Biochemist: The target is a WKF domain-containing protein from Gryllus longicercus: MKTKKAENVDCDEKVKKRKKVKNVSVKNNVTIQLKSDTNKMRAEKYLMKWHEDRNHWKFEKTLQIWLIKHMFKSSQVSEETFQIFLEYMSASKGQVFQRIKDVCQNIVQSANQWTEQKEAGLSEEEITLKYPDLQQIHDEKYLRARRLLQSLDDTAIKT

The starting design is a 64-residue minibinder: QEITEEELDAKIEEDIENWLWFGIRSYEELLEELKKILGPGASKKRIKRLRKIIKRVLKKYEKQ

How does it sit?

Structural biologist: Mostly along its first helix. Binder Trp21 and Phe22 cover a largely hydrophobic patch formed by target Ile65, Ile68, Val96 and Val103, along with Lys69 and Arg99. Binder Glu14, Asn18 and Trp19 hydrogen-bond to target Asn39, Lys69 and Thr62, respectively. All structures and outcomes here are computed, with no experimental confirmation.

Biochemist: The first round is E29Q. Is it predicted to bind the target worse?

Structural biologist: Yes, far worse. Glu29, on the binder's second helix, only grazes target Lys61, yet the variant has no reliable pose. Glutamine keeps the size but drops the negative charge, so attraction to that lysine may matter more than the slight contact suggests.

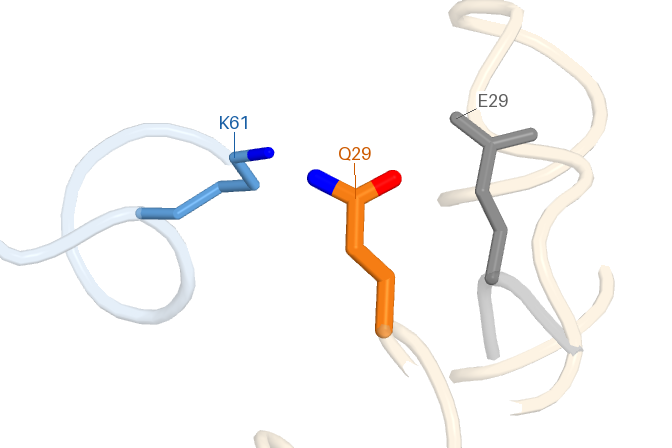
E29Q beside target Lys61, with the old side chain gray, the new one orange and target residues blue. Here and below, any dashes link polar atoms that lie close in one sampled model; the text goes by what most predictions agree on, which may be fewer bonds.

Biochemist: True or false: N18D/F22P strengthens predicted binding.

Structural biologist: False; it gets much weaker. Binder Asn18 hydrogen-bonds to target Lys69, and binder Phe22 lies against target Ile65, Ile68, Val96 and Arg99. The variant finds no dependable placement. Proline removes the ring and could distort the helix, but the two mutations can't be judged separately.

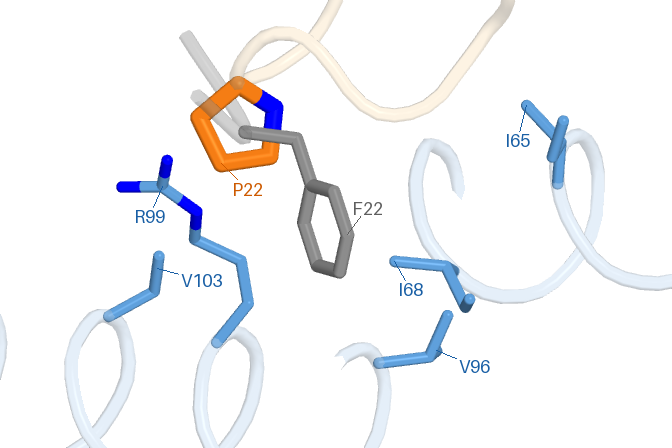
F22P with target Ile65, Ile68, Val96, Arg99 and Val103.

Biochemist: Is D15N/W19M bad news for predicted binding?

Structural biologist: No, it's good news, and this becomes the running best. Both sit on the first helix. Met19 keeps tryptophan's packing against target Thr62 and Ile65 without its hydrogen bond, while Asn15 merely brushes the threonine that Asp15 rested on. The pose shifts. A flexible methionine or the loss of a charge may let the helix settle better, though neither mutation can take the credit alone.

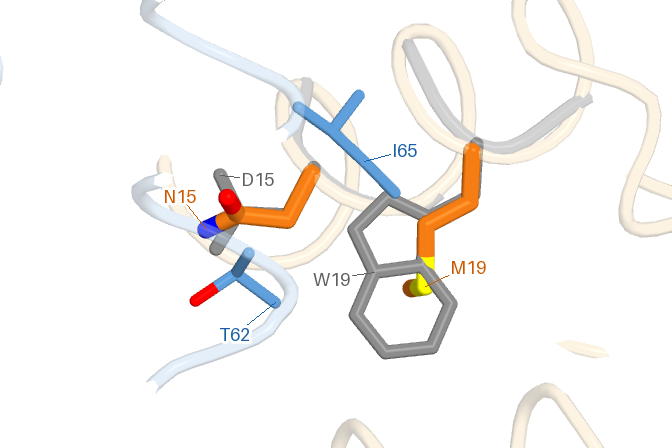
D15N/W19M near target Thr62 and Ile65, with the old binder overlaid on the new pose.

Biochemist: On that background, is F22R expected to bind worse?

Structural biologist: Yes, by a wide margin. Binder Phe22 fills the hydrophobic patch, and its backbone hydrogen-bonds to target Arg99. With arginine, the model can't place the binder confidently. A positive charge probably suits neither the nonpolar side chains there nor the target's own arginine.

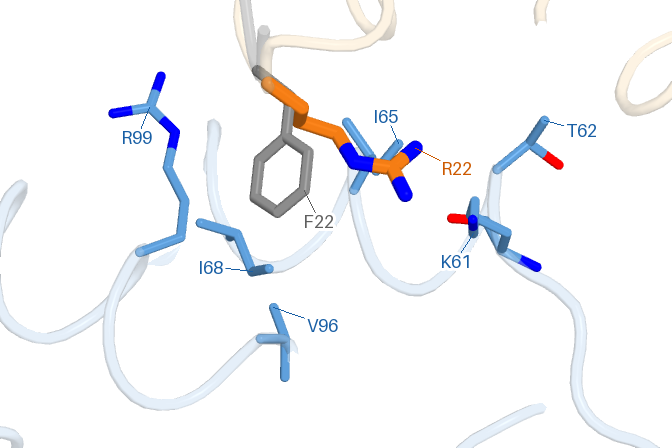
F22R among target Ile65, Ile68, Val96 and Arg99.

Biochemist: True or false: Q1N/F22H improves modelled binding.

Structural biologist: False; it falls sharply. Gln1, at the binder's tip, touches target Lys35 and makes a backbone hydrogen bond to target Ser36. No trustworthy pose remains. Histidine is smaller and more polar than phenylalanine, so it plausibly suits the patch poorly, although Q1N could contribute.

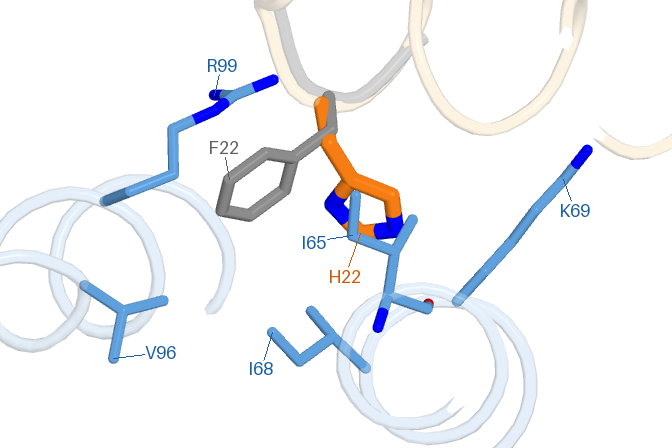
F22H with target Ile65, Ile68, Lys69, Val96 and Arg99.

Biochemist: Does P40S/G41V spell trouble for predicted binding?

Structural biologist: Yes, serious trouble. These binder loop residues have no stable contact with the target, so lost contacts don't explain why the pose becomes uncertain. Proline and glycine often shape turns, and replacing them may disturb the binder's fold.

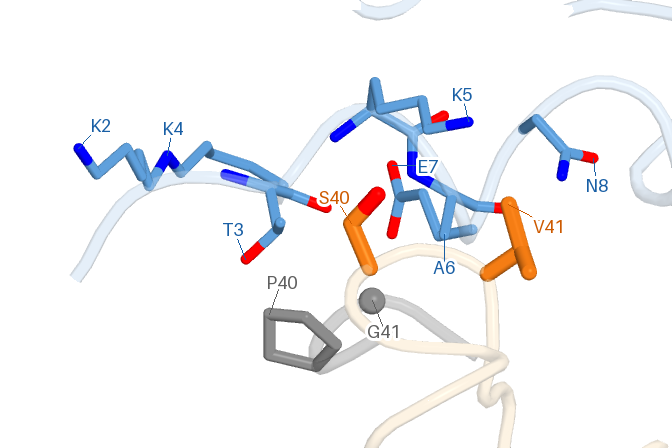
P40S/G41V overlaid on the earlier pose, with target residues Lys2 through Asn8.

Biochemist: Is G41I by itself predicted to bind worse?

Structural biologist: Yes, much worse, again without a convincing pose. So changing binder Gly41 is enough, although it has no lasting target contact. Glycine can adopt backbone angles that branched residues such as isoleucine and valine resist, which would fit both rounds.

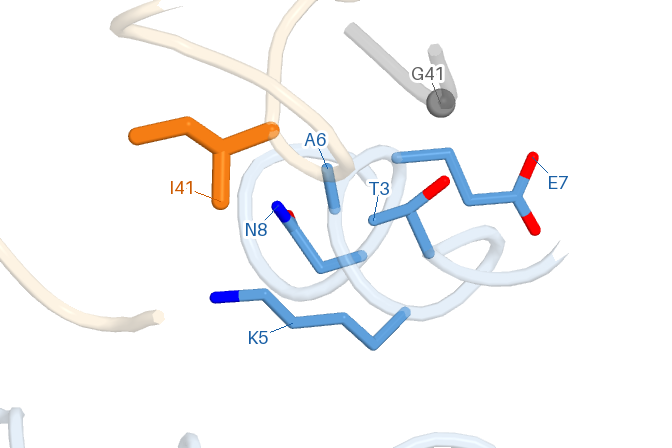
G41I overlaid on the earlier pose, with target Thr3, Lys5, Ala6, Glu7 and Asn8.

Biochemist: True or false: N15Y tightens predicted binding.

Structural biologist: False; it weakens greatly. Binder Asn15 only skims target Thr62, and tyrosine leaves the binder without a settled position. Both aspartate and asparagine are accommodated here, so there may be room for a small side chain but not a bulky ring.

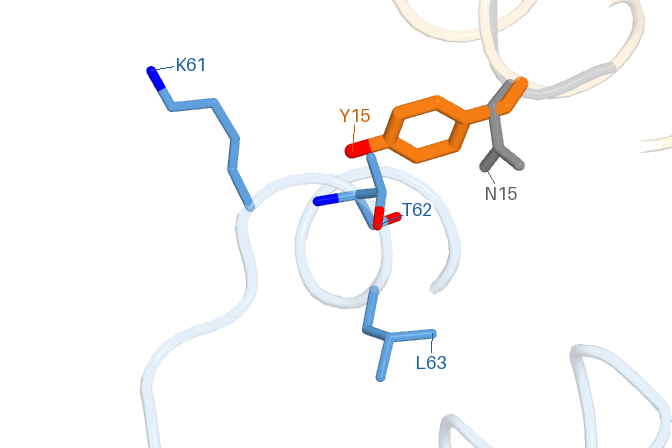
N15Y beside target Lys61, Thr62 and Leu63.

Biochemist: Is E14A bad news for computed binding?

Structural biologist: Yes, very bad. Glu14, on the binder's first helix, hydrogen-bonds to target Asn39. Alanine can't make that bond, and no reliable pose emerges. Since alanine generally favors helices, the missing polar anchor is a likelier cause than damage to the fold.

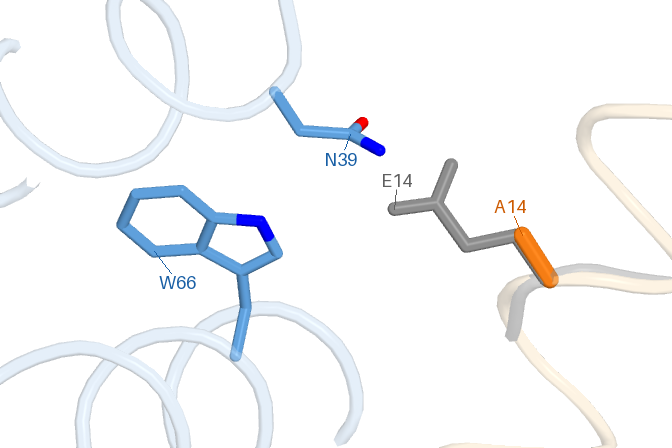
E14A with target Asn39 and Trp66.

Biochemist: Is K11M expected to bind the target worse?

Structural biologist: No, better, and it joins D15N/W19M in the running best. Binder Lys11 is by now scarcely in contact with target Asp37. Methionine instead packs against target Thr38 and Asn39, and the pose shifts. A long, uncharged side chain probably lies more comfortably there, and shedding a positive charge may help near target Lys35 and Arg42.

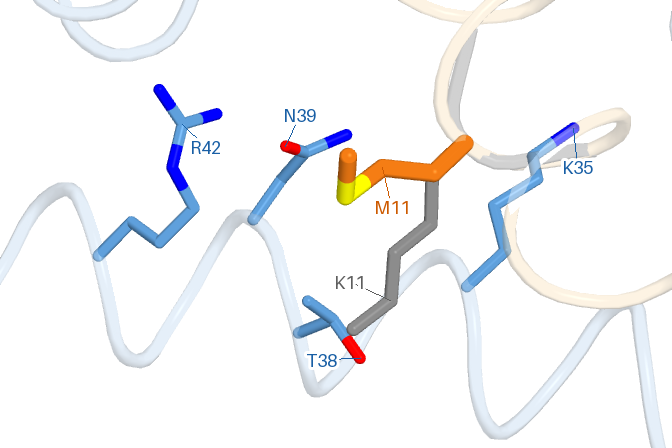
K11M with target Lys35, Thr38, Asn39 and Arg42, the old binder overlaid on the new pose.

Biochemist: True or false: adding S26D strengthens predicted binding.

Structural biologist: False; it is essentially unchanged. Neither serine nor aspartate at this binder loop position holds a contact with the target, though the pose moves. Negative charge away from the interface seems to gain nothing here, and the running best keeps Ser26.

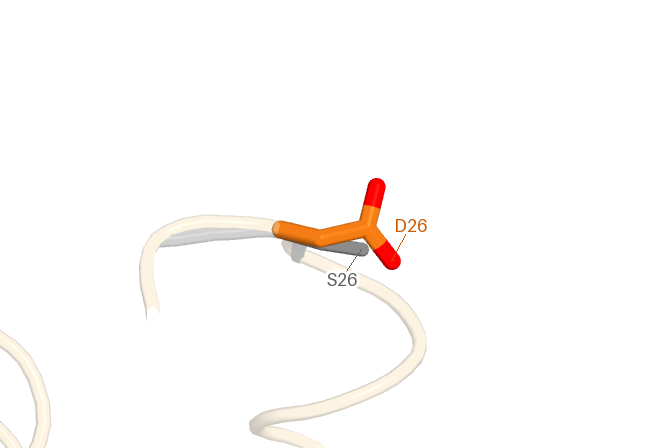
S26D, with no target residue close enough to be drawn.

Biochemist: Is N18D/L58R bad news for modelled binding?

Structural biologist: Yes, it's a large setback, with no credible pose. Binder Asn18 packs against target Lys69 and hydrogen-bonds to it, while Leu58, on the binder's third helix, makes no steady contact. Aspartate might seem a natural partner for lysine, yet both variants carrying it fare poorly. Each has another mutation, though, and here arginine might disrupt the binder's own packing.

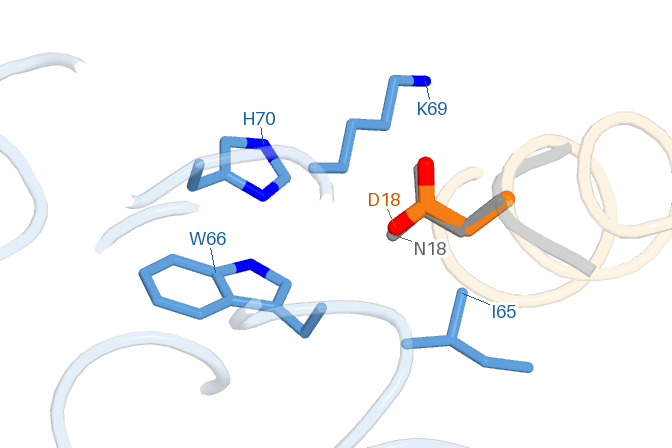
N18D with target Ile65, Trp66, Lys69 and His70.

Biochemist: Is I3V/E7M predicted to bind worse?

Structural biologist: No, about equally. Near the binder's N-terminus, Val3 gains a contact with target Lys35 where Ile3 has no stable partner, and Met7 rests on target Ile32 where Glu7 rests on target Leu34. The pose shifts, apparently trading one arrangement for a comparable one. Neither mutation is carried forward.

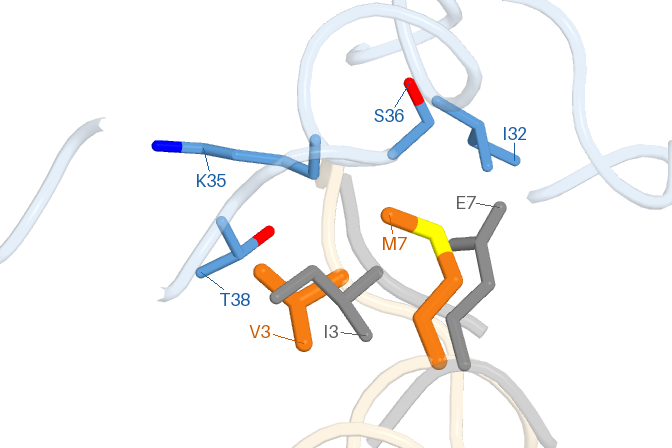
I3V/E7M with target Ile32, Lys35, Ser36 and Thr38.

Biochemist: True or false: E33W improves predicted binding.

Structural biologist: False; it drops steeply. Glu33, on the binder's second helix, lies against target Lys61, and with tryptophan the placement becomes unreliable. Bulk could be the problem, but as with E29Q, a negative charge beside that lysine is lost.

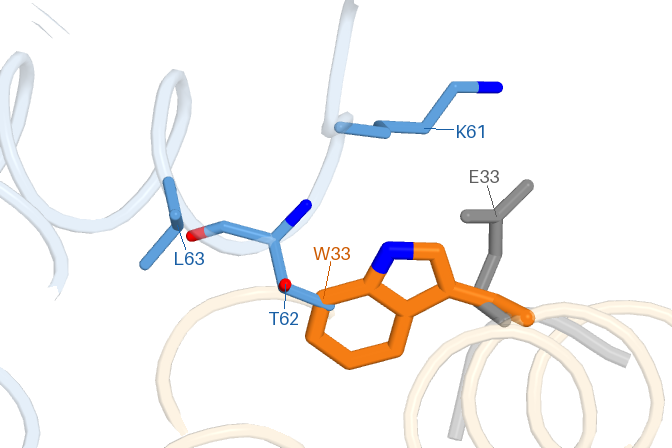
E33W beside target Lys61, Thr62 and Leu63.

Biochemist: Does E17L/N18F hurt predicted binding?

Structural biologist: Yes, severely, and no pose is dependable. Binder Glu17 has no regular partner on the target, whereas Asn18 makes the hydrogen bond to target Lys69. Phenylalanine can't form that bond and may crowd the site, though leucine's share in the result is unknown.

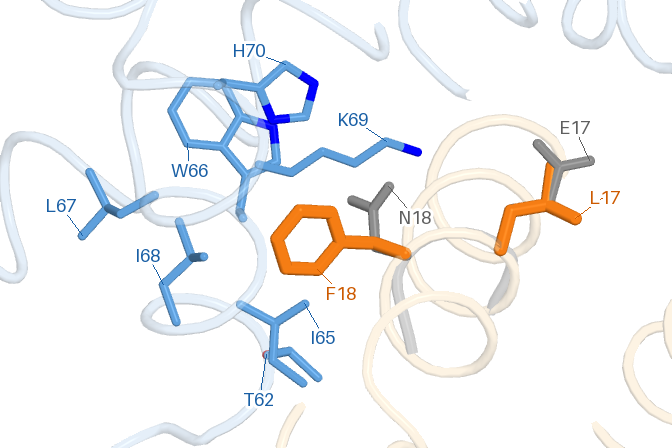
E17L/N18F with target Ile65, Trp66, Ile68, Lys69 and His70.

Biochemist: Is W21Y expected to bind the target worse?

Structural biologist: Yes, far worse. Binder Trp21 spreads across target Ile68, Lys69 and Val103, with a backbone hydrogen bond to target Arg99. In the shifted pose, tyrosine retains only a glancing contact with target Val103. Being aromatic seems insufficient; the site probably needs tryptophan's broad double ring.

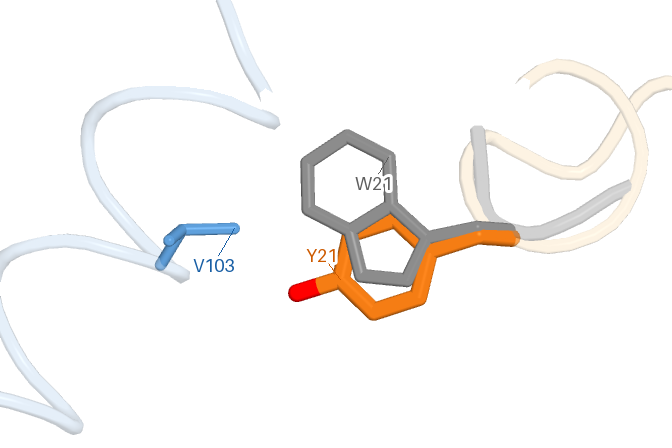
W21Y with target Val103, the old binder overlaid on the new pose.

Biochemist: Which design is best overall?

Structural biologist: The one carrying K11M/D15N/W19M: QEITEEELDAMIEENIENMLWFGIRSYEELLEELKKILGPGASKKRIKRLRKIIKRVLKKYEKQ

It is predicted to bind far better than the start, with a confidently modelled interface. Binder Glu14 now hydrogen-bonds to target Asn39 and Trp66, and binder Asn15 also bonds to that asparagine. Binder Glu29 forms a salt bridge with target Lys61.

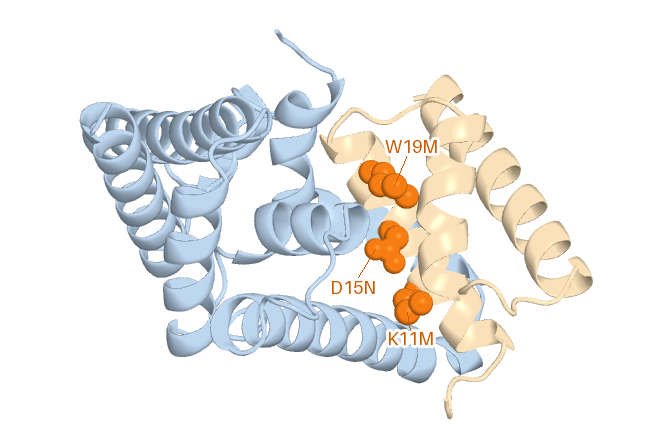
The final complex, with the target pale blue, the binder pale orange and the side chains that differ from the start as orange spheres.

Biochemist: So what does this target want from a binder?

Structural biologist: The predictions favor a helix that lays large hydrophobic rings, Trp21 and Phe22, on the patch around target Ile65, Ile68, Val96 and Val103. Along that helix, they favor polar anchors: Glu14 toward target Asn39 and Trp66, and probably Asn18 toward target Lys69. Uncharged Met11 suits target Thr38 and Asn39, while compact Asn15 and flexible Met19 are favored as a pair. On the second helix, they favor acidic Glu29 and Glu33 facing target Lys61.

They argue against shrinking binder Trp21, putting a charge in place of Phe22, adding bulk at position 15, or removing the glutamates at 14, 29 and 33. They also disfavor a branched residue in place of binder Gly41, even though that loop residue has no steady hold on the target.